# A helical minibinder for a Chitinophaga late embryogenesis abundant protein

A phenylalanine ends the chain of the target, a late embryogenesis abundant protein from Chitinophaga, and offers its ring to the binder. Around it lies a largely hydrophobic site built from strands, loops and a helix. All structures and binding effects here are computed, and only experiments could confirm them.

Target sequence (possibly one domain): MKVCEGTFRMTILAIAAAIALSSCSFFKTPEARLPGKLAIKVFNITPQRPALRVTGVYYNPNNYGFTFTGGELDLRLDTFYLGHVKLDTVMNIPAHATFTVPVIVEPDFAKLGNSGINMADSVQVSFSGTMAGKVGWFSKKIDIKYQGKHFLDISF

Starting binder, 86 residues: RRRRRIRRVMRKARREMRRFMRRMRRAIREQYAEYLAAVENADDDGGGGGARARRLKEELIQTIDNKVQMQPLRYRFMMIKVARAA

The predicted pose of the binder on its target:
């Protein structure tokens, strides 16, 4: 029994590692589930640092959960570059669950105000970059690219 | 019925903007008071307070610049809400 338990544990660990490696090969990228009306909050991080909070909604299509550990994104409205964002939030994301990622960007508000963007109609919202996550002891970065038409719901 | 919806949206937008602008005005008043106190203390401290006074002046200017930059966007954001209610 003791010898069999030792061998059994080593075999189980090897099988678990093989399963984990195979699961990494089939990892499905989270899907953007942004509503047609995209909420954007204008606020001040400090009185000197105005910003936008854009909340993304995503879906984990995998049969297993993962831990979101951060990422980097570049955001655009039509052709206007809003900025580059680093994400430090750590979240546990269950299997087959929707989750939200708040993104804070500090655009040039003077240039944004003088842009030719027609915000009364839908606007092409674009973001691209990487998201980082963990499944058990494995870490992975995935490329993210999104484009979609949205009405901007701006609040203060 | 459309007119009622537009009035409701306008009131909400005005409240949001007033709260935002009040916060900005309060921050400017507070930072100005801190700046003036730092200037007085710089005279007492023989120069060490001068660096603090300069930093607070820069922060105050940046807060005022932020408030100025938001003025054009204020009207655009309100017009967006009105256009969507129509």
């Amino acid at each position: 029994m003791k010898v069999c338990e030792g061998t059994f544990r080593m075999t189980i660990l090897a099988i678990a590692a093989a399963i984990a490696l195979s699961s990494c090969s089939f990892f499905k990228t989270p899907e953007a589930r942004l509503p047609g009306k995209l909420a954007i909050k204008v606020f001040n991080i400090t009185p000197q640092r105005p910003a936008l909070r854009v909340t993304g909604v995503y879906y984990n299509p995998n049969n297993y959960g993962f831990t979101f550990t951060g990422g980097e994104l570049d955001l655009r409205l039509d052709t206007f570059y809003l900025g580059h964002v680093k994400l430090d939030t750590v979240m546990n994301i269950p299997a087959h669950a929707t989750f939200t990622v708040p993104v804070i960007v500090e655009p040039d508000f003077a240039k944004l105000g003088n842009s030719g963007i027609n915000m009364a109609d839908s606007v092409q919202v674009s973001f691209s970059g990487t998201m980082a996550g963990k499944v058990g002891w494995f870490s992975k970065k995935i490329d993210i690219k999104y484009q979609g038409k949205h009405f901007l719901d701006i609040s203060f | 019925r459309r007119r009622r919806r537009i009035r409701r949206v306008m009131r909400k937008a005005r409240r949001e903007m007033r709260r935002f602008m009040r916060r900005m005005r309060r921050a400017i008043r507070e930072q100005y008071a801190e700046y003036l106190a730092a200037v007085e203390n710089a005279d007492d401290d023989g120069g060490g307070g001068g660096a603090r006074a300069r930093r607070l002046k820069e922060e105050l200017i940046q807060t005022i610049d932020n408030k100025v930059q938001m003025q054009p966007l204020r009207y655009r954001f309100m017009m967006i809400k009105v256009a969507r209610a129509a």

The binder meets the site with two helices. Each step mutates the baseline, the best design so far.

## Helix 2 and the edges of the site

Step 1 is Q69K/L73P. Binder Gln69 rests against target Ala110, and Leu73 against target Phe109, Leu112 and Gly113. The variant is expected to be a far weaker binder, and no reliable pose emerges. Proline probably disrupts helix 2 at a hydrophobic contact, though the lysine may also contribute.

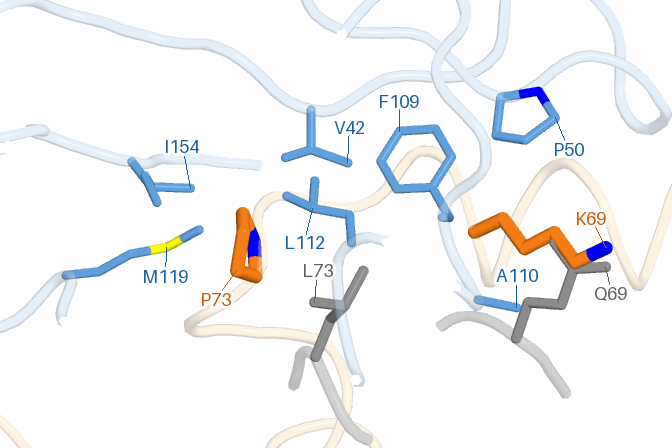
L73P/Q69K on the baseline pose near target Phe109, Ala110 and Leu112, with old side chains gray, new ones orange and target residues blue. The close-ups each come from a single predicted structure, whose polar contacts are dashed; only those that persist from model to model count as bonds in the text.

Step 2, A27S/Q62A, changes binder Ala27, which touches target Pro47, and Gln62, which touches target Gln48. Predicted affinity is higher, and this becomes the baseline. Both new residues keep those partners, while a few contacts elsewhere lapse, including binder Leu73 with target Leu112. The contacts do not explain the gain, and neither mutation can be credited alone.

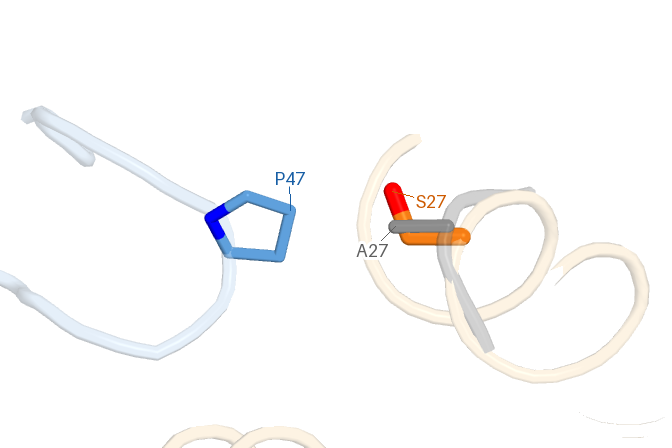
A27S beside target Pro47.

Step 3 tries E59R/R84K. Binder Glu59 makes a backbone hydrogen bond with target Gln48. Arg84 lies against target Phe151 and hydrogen-bonds to the backbone of Met119 and Ala120. The result is a large predicted loss, with the binder's placement uncertain. Lysine may be unable to reproduce arginine's spread of hydrogen bonds, but the charge reversal at 59 could equally be responsible.

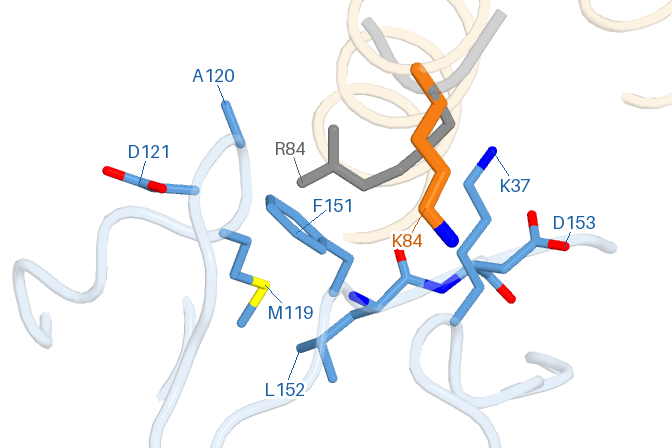
R84K on the baseline pose, near target Met119, Ala120 and Phe151.

In step 4, L73Q alone replaces the binder leucine that contacts target Phe109. It scores far below the baseline and yields no dependable complex. Glutamine suits helices and is similar in size, so the likely problem is a polar amide on a hydrophobic patch.

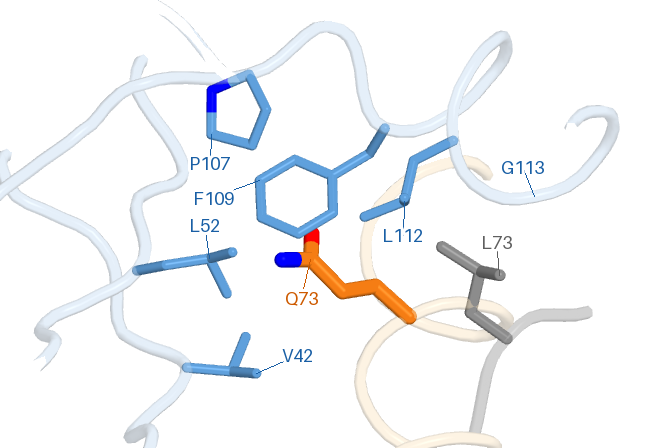
L73Q on the baseline pose, near target Val42, Phe109 and Leu112.

## Along helix 2, from the hydrophobic center to the Gln48 loop

Step 5, P72A, changes a binder proline with no consistent target contact. The design ranks better and becomes the baseline. Ala72 has no regular partner either, and binder Met70 loses its contact with target Val42. The benefit is probably internal, since alanine restores a backbone hydrogen bond that proline denies to helix 2.

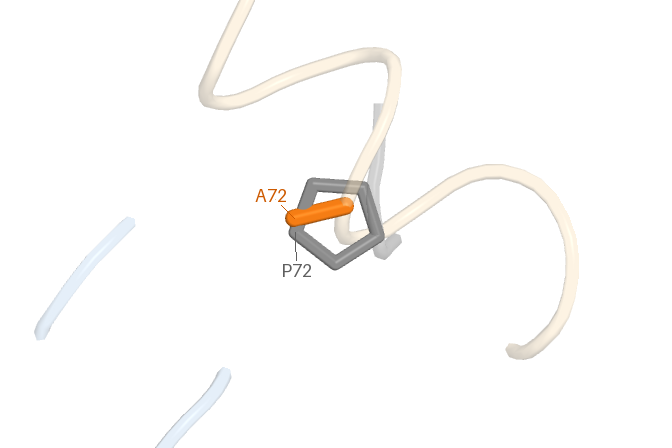
P72A, with no target residue close enough to draw.

Step 6 combines R76K/F77M. Binder Arg76 hydrogen-bonds to the backbone of target Gly113 and Ile117, while Phe77 sits against target Ile154 and the terminal Phe156. Predicted affinity is much lower, and the pose is unresolved. Charge and hydrophobicity are conserved, so the shape of the guanidinium group, the aromatic ring or both may matter.

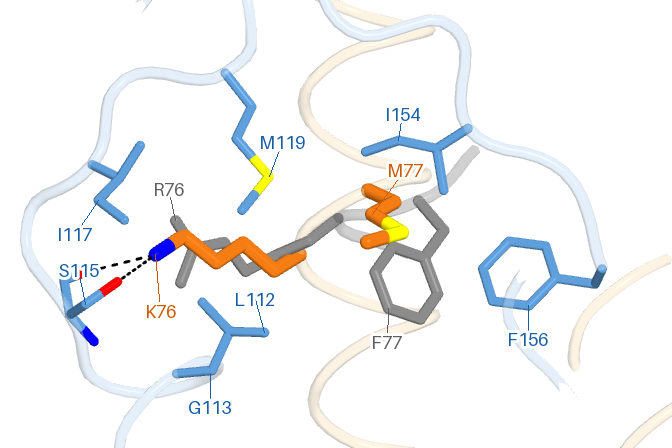
R76K/F77M near target Gly113, Ile117, Ile154 and Phe156.

Step 7 is S27A/M70T. Binder Ser27 touches target Pro47, and Met70 reaches target Pro50 and Phe109. This pair ranks far worse, without a trustworthy pose. Alanine at 27 was compatible with the starting complex, so suspicion falls on threonine, which is short, branched and less suited to a helix.

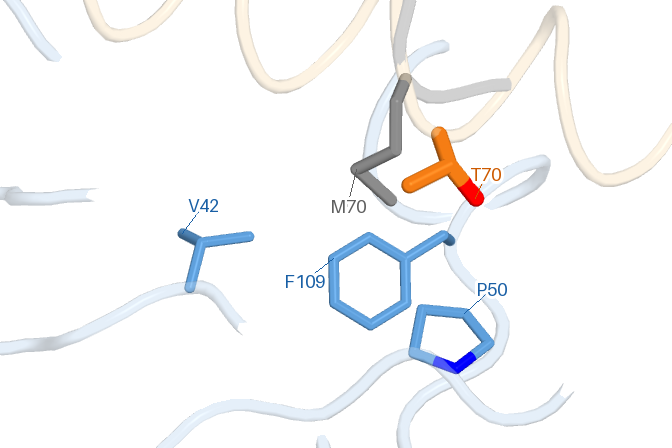
M70T near target Val42, Pro50 and Phe109.

Step 8 makes the single mutation E59Y, where binder Glu59 now leans on target Gln48. A large predicted loss follows, and the binder finds no settled position. One modest contact hardly explains this. Both tyrosine and the earlier arginine remove a negative charge and add bulk, and either change could be unfavorable here.

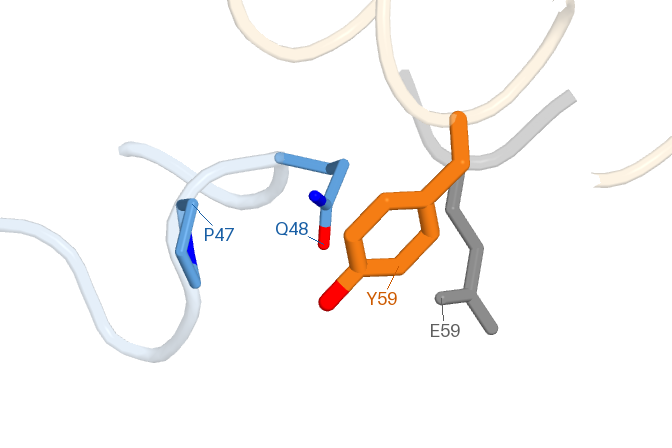
E59Y beside target Pro47 and Gln48.

## The strands and the Phe109 patch

Step 9, F20L/M24I, alters helix 1. Binder Phe20 covers target Val42, Phe43, Asn44 and Phe156, whereas Met24 only grazes target Asn44 and Pro47. The variant scores far below the baseline. Leu20 just brushes Asn44 and Phe156, and Ile24 just brushes Asn44, although binder Met70 regains target Val42. Losing the ring's broad coverage is the likeliest cause, but it is not tested alone.

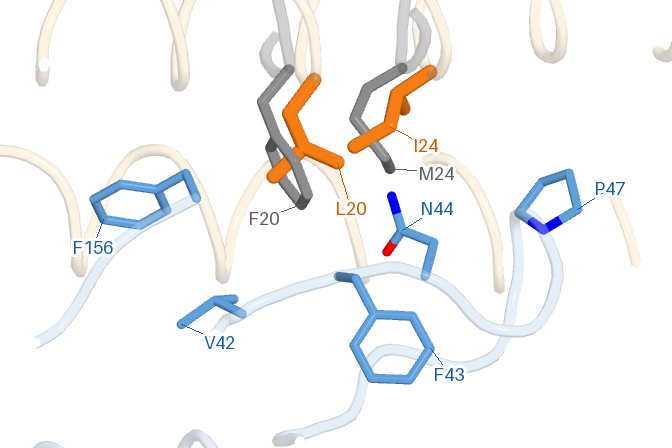
F20L/M24I against target Val42, Phe43, Asn44 and Phe156.

Step 10 introduces Q69D/M78I. Binder Gln69 now hydrogen-bonds to the backbone of target Ala110, and Met78 has no lasting partner on the target. The design is expected to be a stronger binder and becomes the baseline. Asp69 lies against target Phe109 and Ala110, while Ile78 still has no regular contact.

Elsewhere, binder Met70 picks up target Val42 and Leu73 picks up target Gly113. Binder Phe20 loses target Asn44, Arg76 loses its bond to target Ile117, and Lys81 loses its salt bridge to target Asp153. A closer fit around Phe109 may outweigh these losses, though the two mutations cannot be separated.

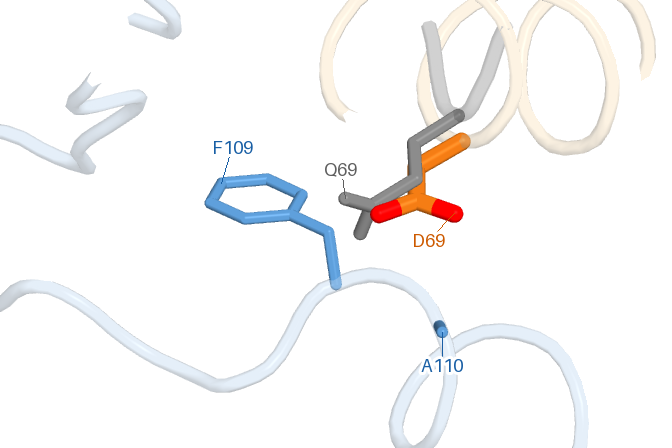
Q69D beside target Phe109 and Ala110.

Step 11 pairs M24N/L73F. Binder Met24 skims target Asn44, and Leu73 contacts target Phe109 and Gly113. Predicted affinity falls steeply, with no convincing pose. The larger ring may crowd the patch, or asparagine may destabilize helix 1.

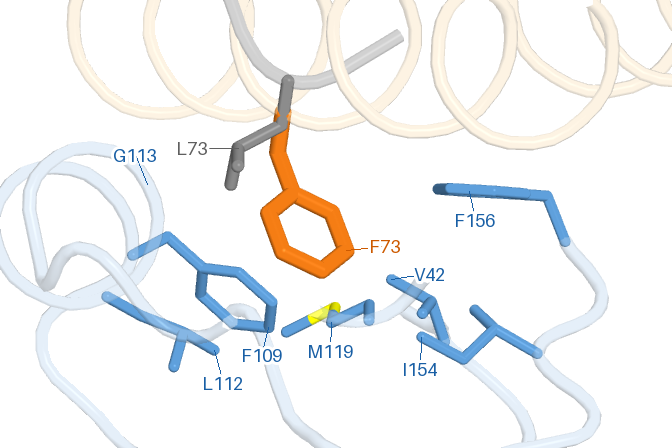
L73F near target Phe109, Leu112, Gly113 and Met119.

## The Met119 loop and the Phe156 strand

Step 12 is M21I/R76K. Binder Met21 has no stable target contact, while Arg76 lies on target Gly113 and hydrogen-bonds to its backbone. The variant ranks far worse and cannot be placed reliably. Both designs carrying Lys76 behave this way, suggesting a need for arginine's reach and hydrogen bonding, although each has a second mutation.

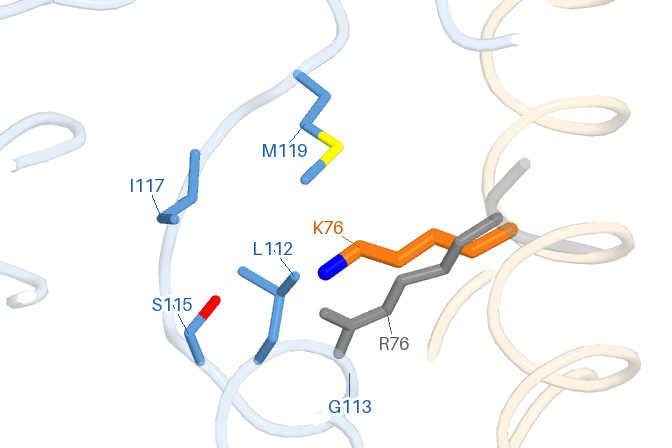
R76K near target Leu112, Gly113 and Ile117.

Step 13 tests L73F/I80V. Binder Leu73 meets target Phe109 and Gly113, and Ile80 spans target Met119, Ala120 and Ile154. The outcome is a predicted loss. Phe73 contacts Phe109, Leu112 and Met119, while Val80 keeps only Met119. Binder Arg84 loses its bond to target Ala120, and polar contacts form with target Ile117, Asp153 and Phe156.

Thinner packing at 80 or a shifted fit at 73 could explain the loss. Since Phe73 allows a pose here, it probably does not account for step 11 by itself.

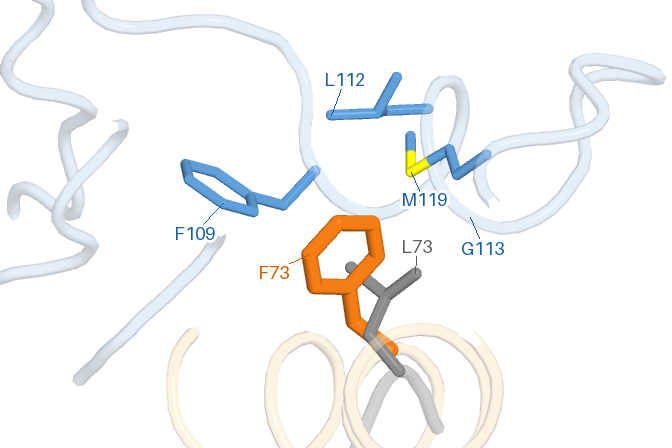
L73F against target Phe109, Leu112, Gly113 and Met119.

Step 14, R74I, replaces a binder arginine that makes no persistent target contact. It scores below the baseline. Ile74 and binder Glu16 now touch target Phe156, but binder Met17 no longer does. Binder Glu59 and Asp69 lose target Gln48 and Ala110, respectively, while Arg84 gains a bond to the target Met119 backbone. The new hydrophobic contact seems to displace existing packing.

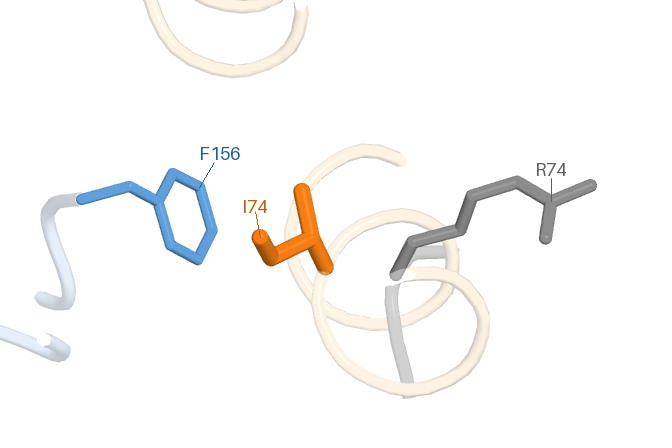
R74I beside target Phe156.

Step 15 is M17Y/F77M. Binder Met17 rests on target Phe156, and Phe77 bridges target Val42, Ile154 and Phe156. The variant is expected to be a much weaker binder and has no well-defined pose. As in step 6, methionine may fail to fill the ring's space, though tyrosine could also crowd Phe156.

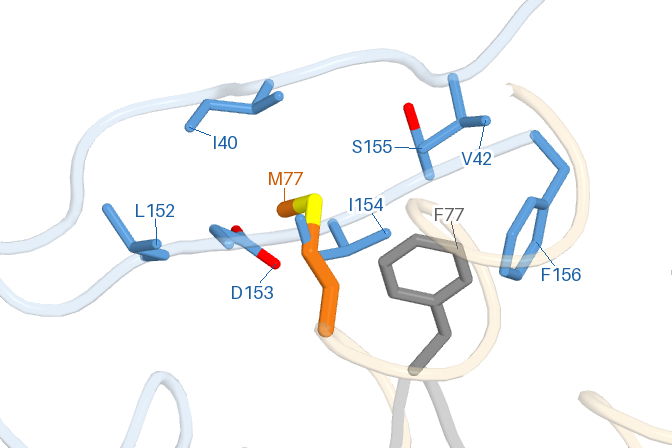
F77M on the baseline pose, near target Val42, Ile154 and Phe156.

## The whole interface

The best design comes from step 10 and carries A27S/Q62A/Q69D/P72A/M78I. It ranks far better than the start, and its interface is predicted with confidence.

Final binder: RRRRRIRRVMRKARREMRRFMRRMRRSIREQYAEYLAAVENADDDGGGGGARARRLKEELIATIDNKVDMQALRYRFIMIKVARAA

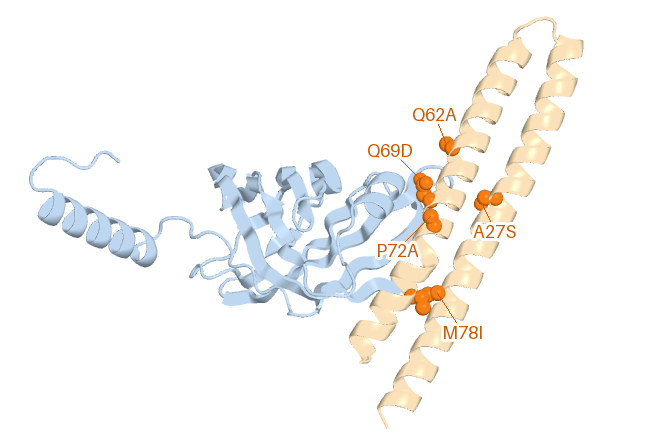
The final complex, with the target pale blue, the binder pale orange and side chains that differ from the start as orange spheres.

The predictions favor a hydrophobic center. Binder Phe20 and Phe77 provide rings over the target's strands, Met17 meets target Phe156, and Met70 and Leu73 supply nonpolar chains around target Phe109. Binder Ile80 fills the space by target Met119, Ala120 and Ile154.

At the edges, the favored design keeps Arg76 and Arg84 for hydrogen bonds to the target backbone. Binder Gln31, Thr63 and Asn66 make hydrogen bonds in the region of target Asn44, Pro47 and Gln48, with Glu59 alongside. Small residues at binder positions 27, 62 and 69 are compatible with the site.

Single mutations argue against proline at 72, glutamine at 73, tyrosine at 59 and isoleucine at 74. Paired mutations, less conclusively, argue against shortening Met70 or Ile80, removing the rings at 20 and 77, or replacing Arg76 or Arg84 with lysine.